# Designing a minibinder for a TfoX N-terminal domain-containing protein

Our target is a TfoX N-terminal domain-containing protein from unclassified Armatimonadota.

Target sequence: MAFDAELAERVRGVLEQFPLEAGESWGEIKMFGGLCFTLNGKMTVGLGKLRLMIRLSDVDSEEAMASDLVEPMDFTGKPLKNFAYVKEEGFASDEQLLEWIRKSATYVRTLPDKPKKPRKK

Starting binder: GERDLTLKSKDKDGNKLVIYLRISEKTKKIVSLVAWYYLPDGKEVDVTPIGENIAEKYEKEIVKAFDYKIKKIKFKDSDGNFLFFEVSVN

In silico complex, binder last:
């Protein structure tokens, strides 16, 4: 499993255009044979081979599925909540790609930081 | 009560997937979970959704490992690759 270097460069170019809020930064992490772009350390957009993965809110996920622009993503064969593969026609233009990233970043900004271990009484 | 369990998987590049679990001894269910991906350079990524996906698929095997003190388990991802986890109980 690998990721397409040209698609990765295209995503980097679009991320450079994305307006970050104060204190925000993009990261890149190779994981599970793919490439993951993180917003403040949280998974946002990813690549595996020629496929684009996007992390979306519940509402945006429903809209994307209804418009037939995405497919459910999985890791174990079960759907991974709030993640989807964007179909090729859904990111044909950089404008479309930027819009996916904007939707994803909006969602990711709402997510709480997690502790390194679950600590309950 | 509840007990802490850790699953660790390391890939060929030295990257580590670590799933931290709490299991209820009474219900034999996973009560809470966080998961982190660690790179050799010290970077860490919250991958809890991936950990939850694994737990959703393999809860029975994870609980069995806890109950029978099994130290190693393996799971298959959707691409057919095996993830080998070392199991530790706190």
């Amino acid at each position: 499993m690998a990721f397409d270097a040209e698609l990765a460069e295209r995503v980097r170019g679009v991320l450079e255009q994305f307006p970050l809020e104060a204190g925000e930064s993009w990261g890149e992490i190779k994981m599970f044979g793919g490439l993951c772009f993180t917003l403040n350390g949280k998974m946002t957009v990813g690549l595996g081979k020629l496929r684009l993965m996007i992390r979306l809110s519940d509402v945006d996920s429903e809209e994307a599925m209804a418009s037939d622009l995405v497919e459910p993503m999985d890791f174990t064969g079960k759907p991974l909540k709030n993640f989807a593969y964007v179909k090729e026609e859904g990111f044909a233009s950089d404008e479309q790609l930027l819009e996916w990233i904007r939707k994803s970043a909006t969602y990711v900004r709402t997510l709480p930081d997690k502790p390194k271990k679950p600590r309950k009484k | 009560g509840e007990r802490d369990l850790t699953l660790k998987s390391k890939d060929k590049d030295g990257n580590k997937l670590v799933i931290y679990l709490r299991i209820s001894e009474k219900t034999k269910k996973i009560v809470s979970l966080v998961a982190w991906y660690y790179l050799p350079d010290g970077k860490e990524v919250d991958v809890t959704p991936i950990g939850e996906n694994i737990a959703e698929k393999y809860e029975k095997e994870i609980v069995k490992a806890f109950d029978y003190k099994i130290k190693k388990i393996k799971f298959k991802d959707s691409d057919g690759n095996f993830l080998f986890f070392e199991v530790s109980v706190n």

Every structure and binding change here is a computational prediction, not an observation.

## 1. Positions 2, 45, 49 and 78

With E2R/V45H/P49S/S78V, the binder likely ranks far below the current lead, our starting design. The model cannot place it reliably. In the lead, Val45 and Pro49 pack against the target's Ile29, Thr38, Met43 and Phe83, while loop residue Ser78 hydrogen-bonds to its Asp74. Valine lacks that hydroxyl, but we cannot single out one substitution.

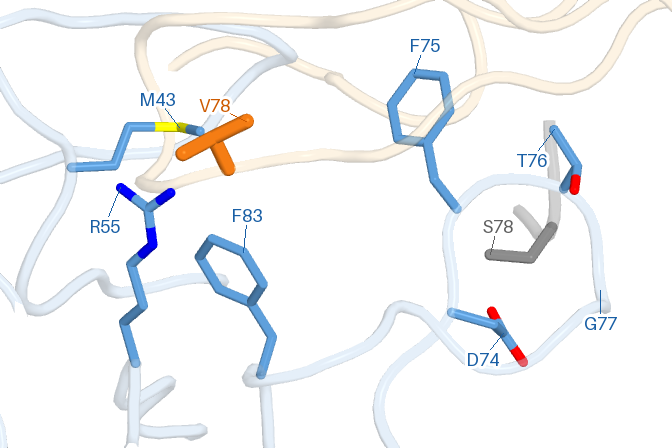
S78V overlaid on the earlier pose near target Asp74 and Phe75, with the old side chain gray, the new one orange and target residues blue. Each close-up shows one of several predicted models, with close polar atoms joined by dashes; a bond that most other predictions lack is treated as absent in the text.

## 2. Positions 15 and 22

If we introduce N15F/R22W, predicted binding stays about the same. On strand 2, Trp22 keeps arginine's packing against the target's Pro118 and Lys120 and adds a hydrogen bond to the Pro118 backbone. Position 15 merely grazed the target before and now makes no steady contact. The lead stands.

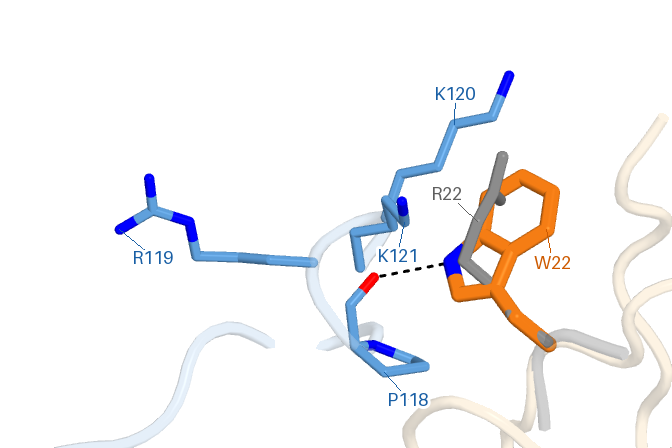
R22W beside target Pro118 and Lys120.

## 3. Positions 17, 20, 47 and 56

The L17F/Y20R/V47E/E56A variant is predicted to be a much weaker binder than the current lead, and it has no trustworthy pose. Consider the charges. Arginine replaces a strand 2 tyrosine lying against the target's Lys116, Lys117 and Pro118, and glutamate replaces a loop valine touching its Met31 and Met43. Either could be costly.

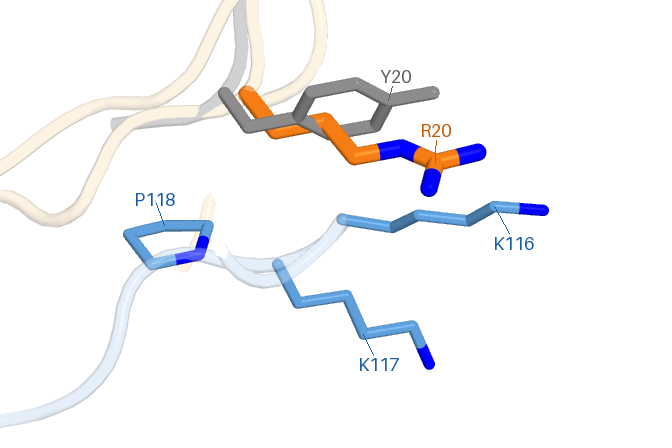
Y20R beside target Lys116, Lys117 and Pro118.

## 4. Positions 22 and 37

So, R22Q/Y37I versus the current lead: the variant binds more weakly in the model. Gln22 lets go of the target's Pro118 and Lys120. On strand 3, Ile37 still touches the target's Met31 and Phe32, but misses Ile29, which tyrosine reached. Both shorter side chains give up packing, and new contacts with Phe32 elsewhere apparently do not compensate.

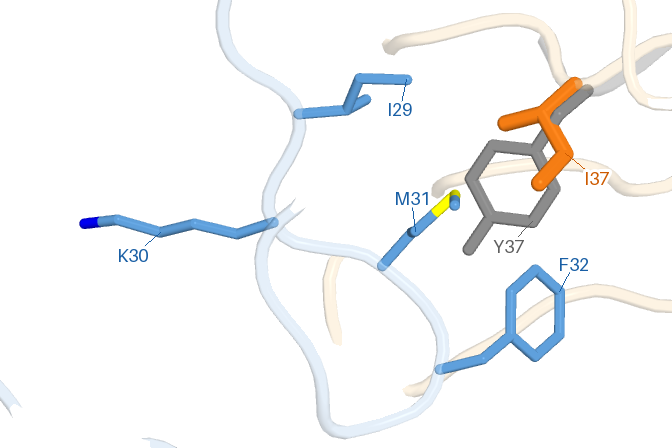
Y37I beside target Ile29, Met31 and Phe32.

## 5. Positions 50 and 56

In this model, I50P/E56R appears to leave the binder far worse at binding, with no dependable pose. Both substitutions lie in the helix. Ile50 packs against the target's Phe32, Met43 and Phe75, and proline could disturb both that packing and the helical backbone. Arg56, meanwhile, puts a positive charge where glutamate touched the target's Lys78.

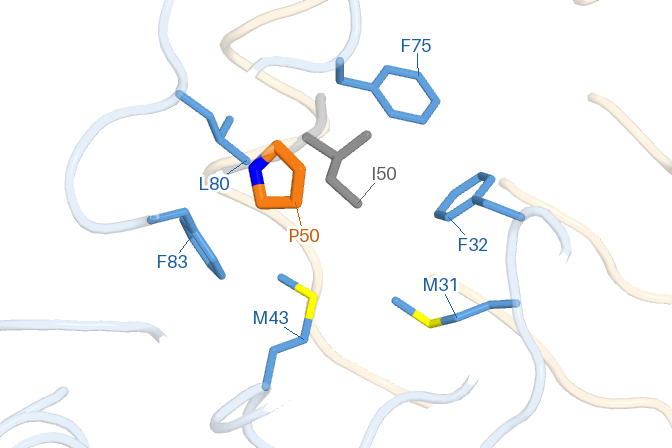
I50P overlaid on the earlier pose near target Phe32, Met43 and Phe75.

## 6. Positions 15, 36, 46 and 77

With N15Y/W36Y/D46W/D77F, the binder likely ranks well below the current lead. On strand 3, Tyr36 touches the target's Lys117 in place of Lys116, and the binder's Glu44 switches its salt bridge the same way. Trp46 removes a negative charge beside the target's Lys114. Although Trp46 and Phe77 add packing, this lysine-rich tail may prefer the original arrangement.

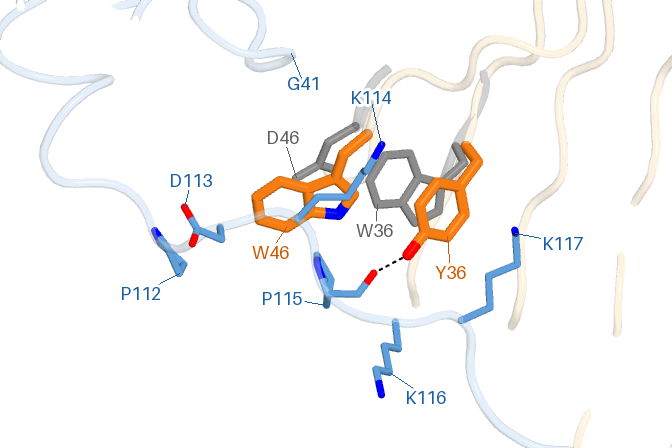
D46W and W36Y near target Lys114 through Lys117.

## 7. Positions 22, 46, 57 and 58

Introduce R22W/D46E/K57R/Y58E, and predicted binding weakens sharply. Trp22 was tolerated in design 2, so suspicion falls on the others. Glu46 lengthens a strand 4 side chain beside the target's Lys114, Arg57 alters a helix contact with its Thr76 and Lys78, and Glu58 replaces a ring that just brushes Thr76. Without a credible pose, we cannot choose among them.

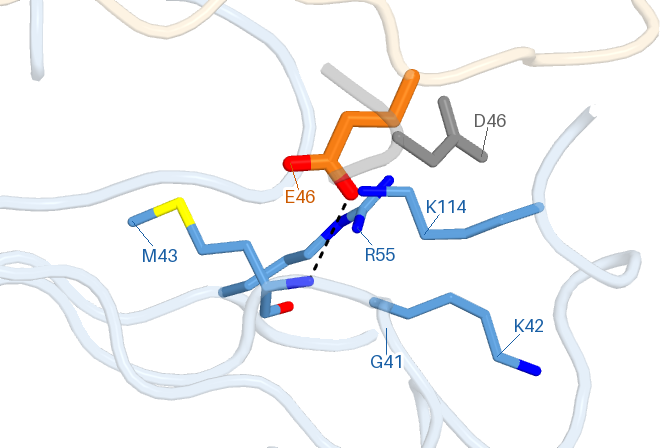
D46E near target Gly41 and Lys114.

## 8. Positions 4 and 51

The D4E/G51A variant is predicted to be a stronger binder than the current lead. Neither position, on strand 1 and in the helix respectively, contacts the target steadily before or after, so direct contacts do not explain this. Alanine may stabilize the helix better than glycine. Elsewhere, the binder's Lys57 gains a hydrogen bond to the target's Thr76 backbone, and its Leu83 reaches Phe32. We carry both substitutions forward.

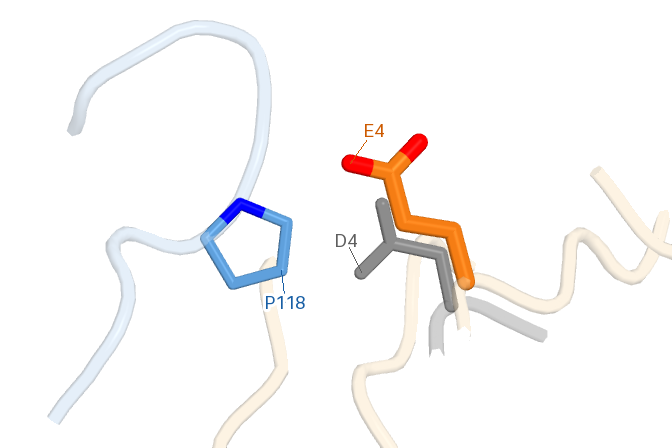
D4E with target Pro118.

## 9. Positions 32 and 37

So, S32D/Y37F versus the current lead: the model has them binding about equally. Both changes are on strand 3. Phe37 holds the target's Ile29 and Met31 but loses Phe32, while Asp32 packs against the target's Pro118, which serine only grazed. The tyrosine hydroxyl looks dispensable, though we keep the lead.

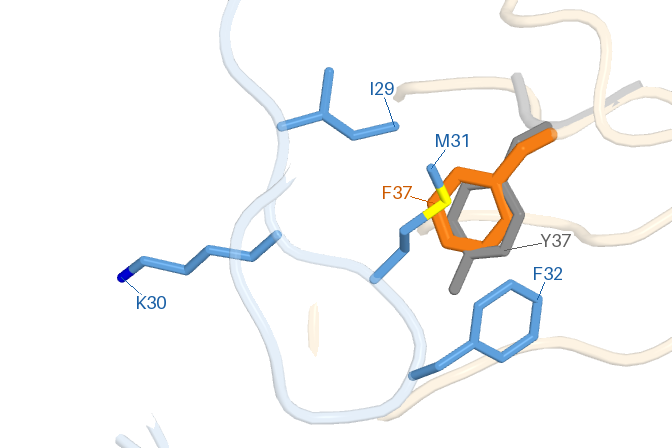
Y37F beside target Ile29, Met31 and Phe32.

## 10. Positions 22, 34, 37 and 54

In this model, R22K/V34K/Y37W/I54A appears to leave the binder worse at binding, and it docks differently. Lys22 and Lys34 both lose hold of the target's tail, perhaps repelled by its lysines. Trp37 still meets the target's Ile29 and Met31, while the small Ala54 in the helix trades Phe75 for Phe32.

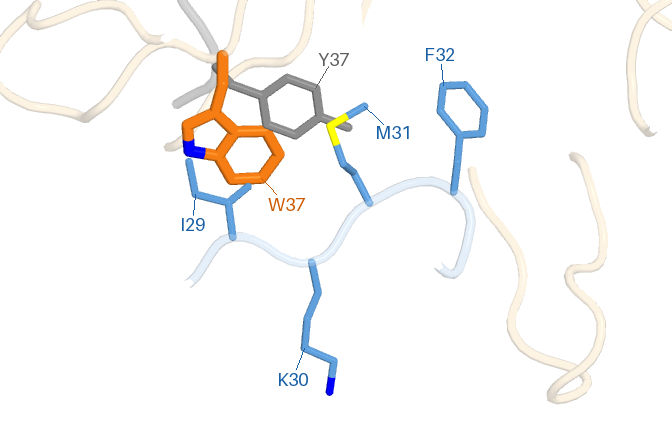
Y37W beside target Ile29, Met31 and Phe32.

## 11. Positions 53 and 79

With N53H/D79E, the binder likely ranks below the current lead. From the helix, Asn53 hydrogen-bonds to the target's Thr76 side chain and the backbone of Thr76, Lys78 and Pro79. Histidine packs more widely but keeps only part of that network, which may suit a compact amide better. The binder's loop residue 79 also moves its salt bridge from the target's Lys49 to Arg51.

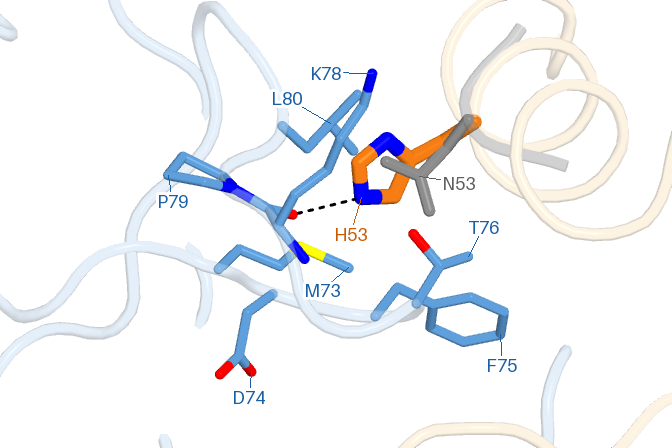
N53H beside target Thr76, Lys78 and Pro79.

## 12. Positions 20 and 39

If we make Y20W/L39G, binding is expected to stay about the same. Trp20 preserves packing against the target's Lys117 and Pro118 and adds a hydrogen bond to the Lys116 backbone. On strand 3, Gly39 all but abandons the target's Ile29. These effects may cancel, or both may be small. The lead stays.

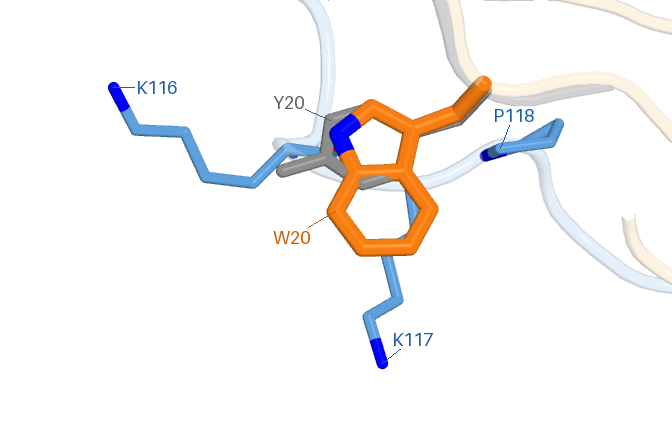
Y20W beside target Lys116, Lys117 and Pro118.

## 13. Positions 36 and 56

The W36Y/E56W variant is predicted to be a far weaker binder than the current lead, and its pose shifts. Tyr36 touches the target's Pro115 and Lys117, giving up tryptophan's packing on Lys114 and Lys116 and its hydrogen bond to the Lys116 backbone. Trp56 adds contact with the target's Thr76 but removes a negative charge beside Lys78. As in design 6, Tyr36 accompanies a large loss.

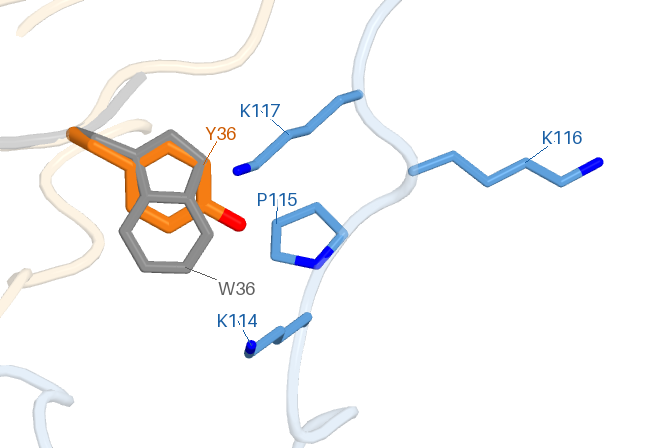
W36Y beside target Lys114 through Lys117.

## 14. Positions 39 and 57

So, L39I/K57V versus the current lead: the variant binds much more weakly in the model, with no convincing pose. Since position 39 tolerated glycine, Val57 is the likelier cause. Valine is a poor helix former and cannot reproduce lysine's hydrogen bond to the target's Thr76 backbone or, probably, its reach to Lys78.

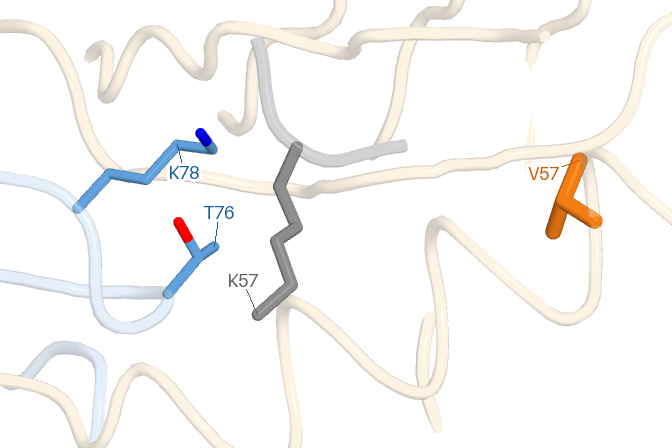
K57V overlaid on the earlier pose near target Thr76 and Lys78.

## 15. Positions 22, 37, 45 and 48

In this model, R22L/Y37F/V45A/T48S appears to leave the binder better at binding. Leu22 keeps the packing on the target's Pro118 and Lys120 without a positive charge. Phe37 retains the target's Ile29 and Met31. On strand 4, the smaller Ala45 keeps Ile29 and exchanges Thr38 for Gly41, perhaps letting the strand sit closer. Ser48, like threonine, only skims the target's Lys114. We cannot divide the credit, and all four go forward.

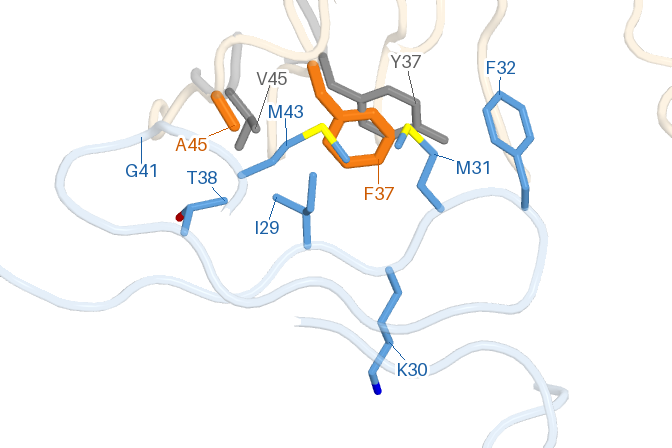
Y37F and V45A near target Ile29, Met31, Thr38 and Gly41.

## 16. Positions 33 and 37

With L33E/F37N, the binder likely ranks below the current lead. Position 33 hardly touches the target in either form. Asn37 keeps the target's Ile29 but loses Met31, and a small polar amide seems a poor match for that greasy surface. Elsewhere, the binder's Asp46 loses its salt bridge to the target's Lys114, while Glu52 gains one.

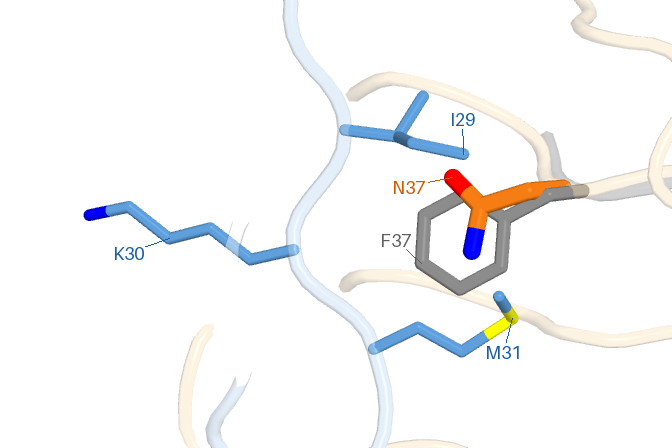
F37N beside target Ile29 and Met31.

## 17. Positions 22, 34, 50 and 83

Introduce L22M/V34E/I50L/L83F, and predicted binding falls steeply. Leu50 and the binder's Phe83, on strand 6, both lose the target's Phe75, although Leu50 picks up Met31 and Phe32. Glu34 swaps packing on the target's Pro118 for a salt bridge to Lys117, Met22 loses its contacts, and Trp36 loses its hydrogen bonds to the tail's backbone. The new salt bridge apparently cannot offset all this.

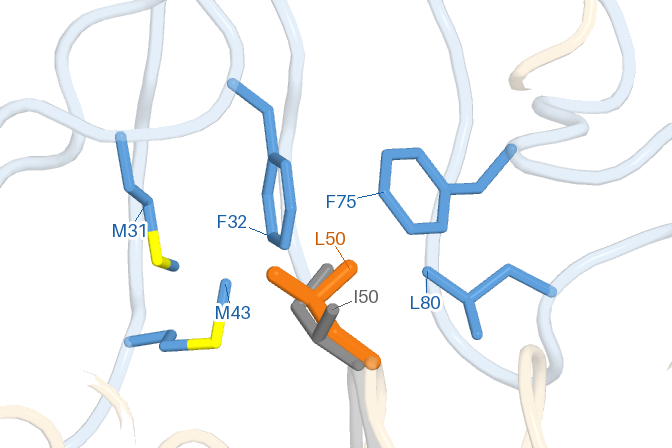
I50L among target Met31, Phe32, Met43 and Phe75.

## 18. Positions 4, 37, 47 and 50

The E4R/F37Y/V47I/I50L variant is predicted to be a weaker binder than the current lead. In that lead, Glu4 forms a salt bridge with the target's Lys120, and Arg4 puts a like charge there instead. Ile47 keeps valine's partners, Leu50 adds the target's Met31 and Phe32, and Tyr37 hydrogen-bonds to its Lys30 backbone. Charge repulsion is a plausible cause, though not an isolated one.

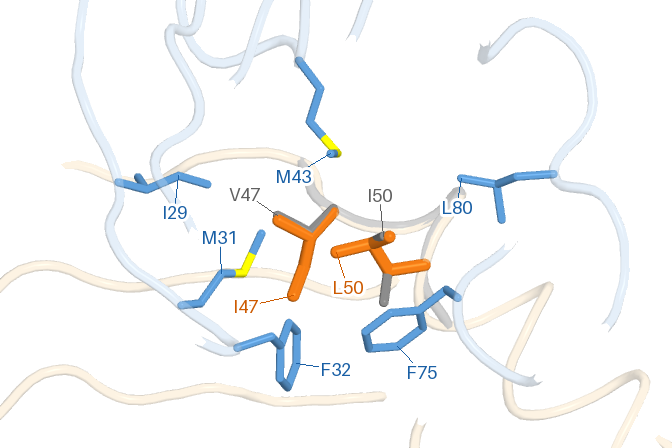
I50L and V47I near target Met31, Phe32, Met43 and Phe75.

## What this target wants

Design 15 is our best overall, carrying D4E/R22L/Y37F/V45A/T48S/G51A. It has a confidently modelled interface and is predicted to bind far better than the start.

Final binder: GERELTLKSKDKDGNKLVIYLLISEKTKKIVSLVAWFYLPDGKEADVSPIAENIAEKYEKEIVKAFDYKIKKIKFKDSDGNFLFFEVSVN

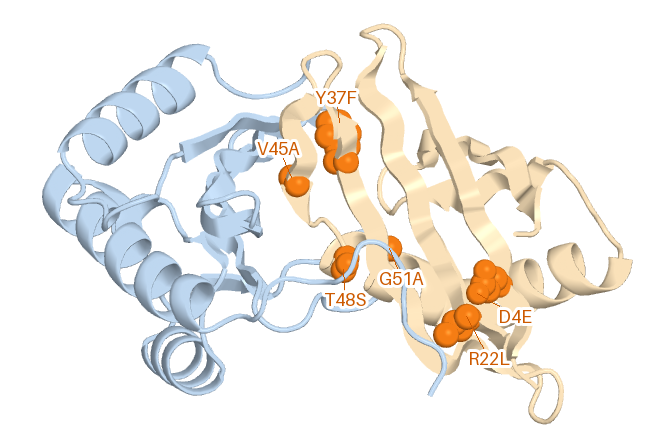
The whole final complex, with the target pale blue, the binder pale orange and side chains that differ from the start as orange spheres.

Most substitutions came in groups, so these preferences are inferences. Against the target's Ile29, Met31, Met43 and Phe75, the predictions favor a hydrophobic face: a phenyl ring at binder position 37, a small residue at 45, Val47, Ile50, Ile54 and Leu83. Along the target's Thr76 loop, they favor the compact amide of Asn53 and the long side chain of Lys57, with Ser78 hydrogen-bonding to nearby Asp74.

For the target's lysine-rich tail, they favor Trp36, an aromatic at 20, Leu22 and Val34 for packing, with acidic partners at 4, 44 and 46. They disfavor added positive charge facing that tail, tyrosine at 36, a small polar residue at 37 and proline at 50. Extra contacts alone do not guarantee better predicted binding, especially when they displace these interactions.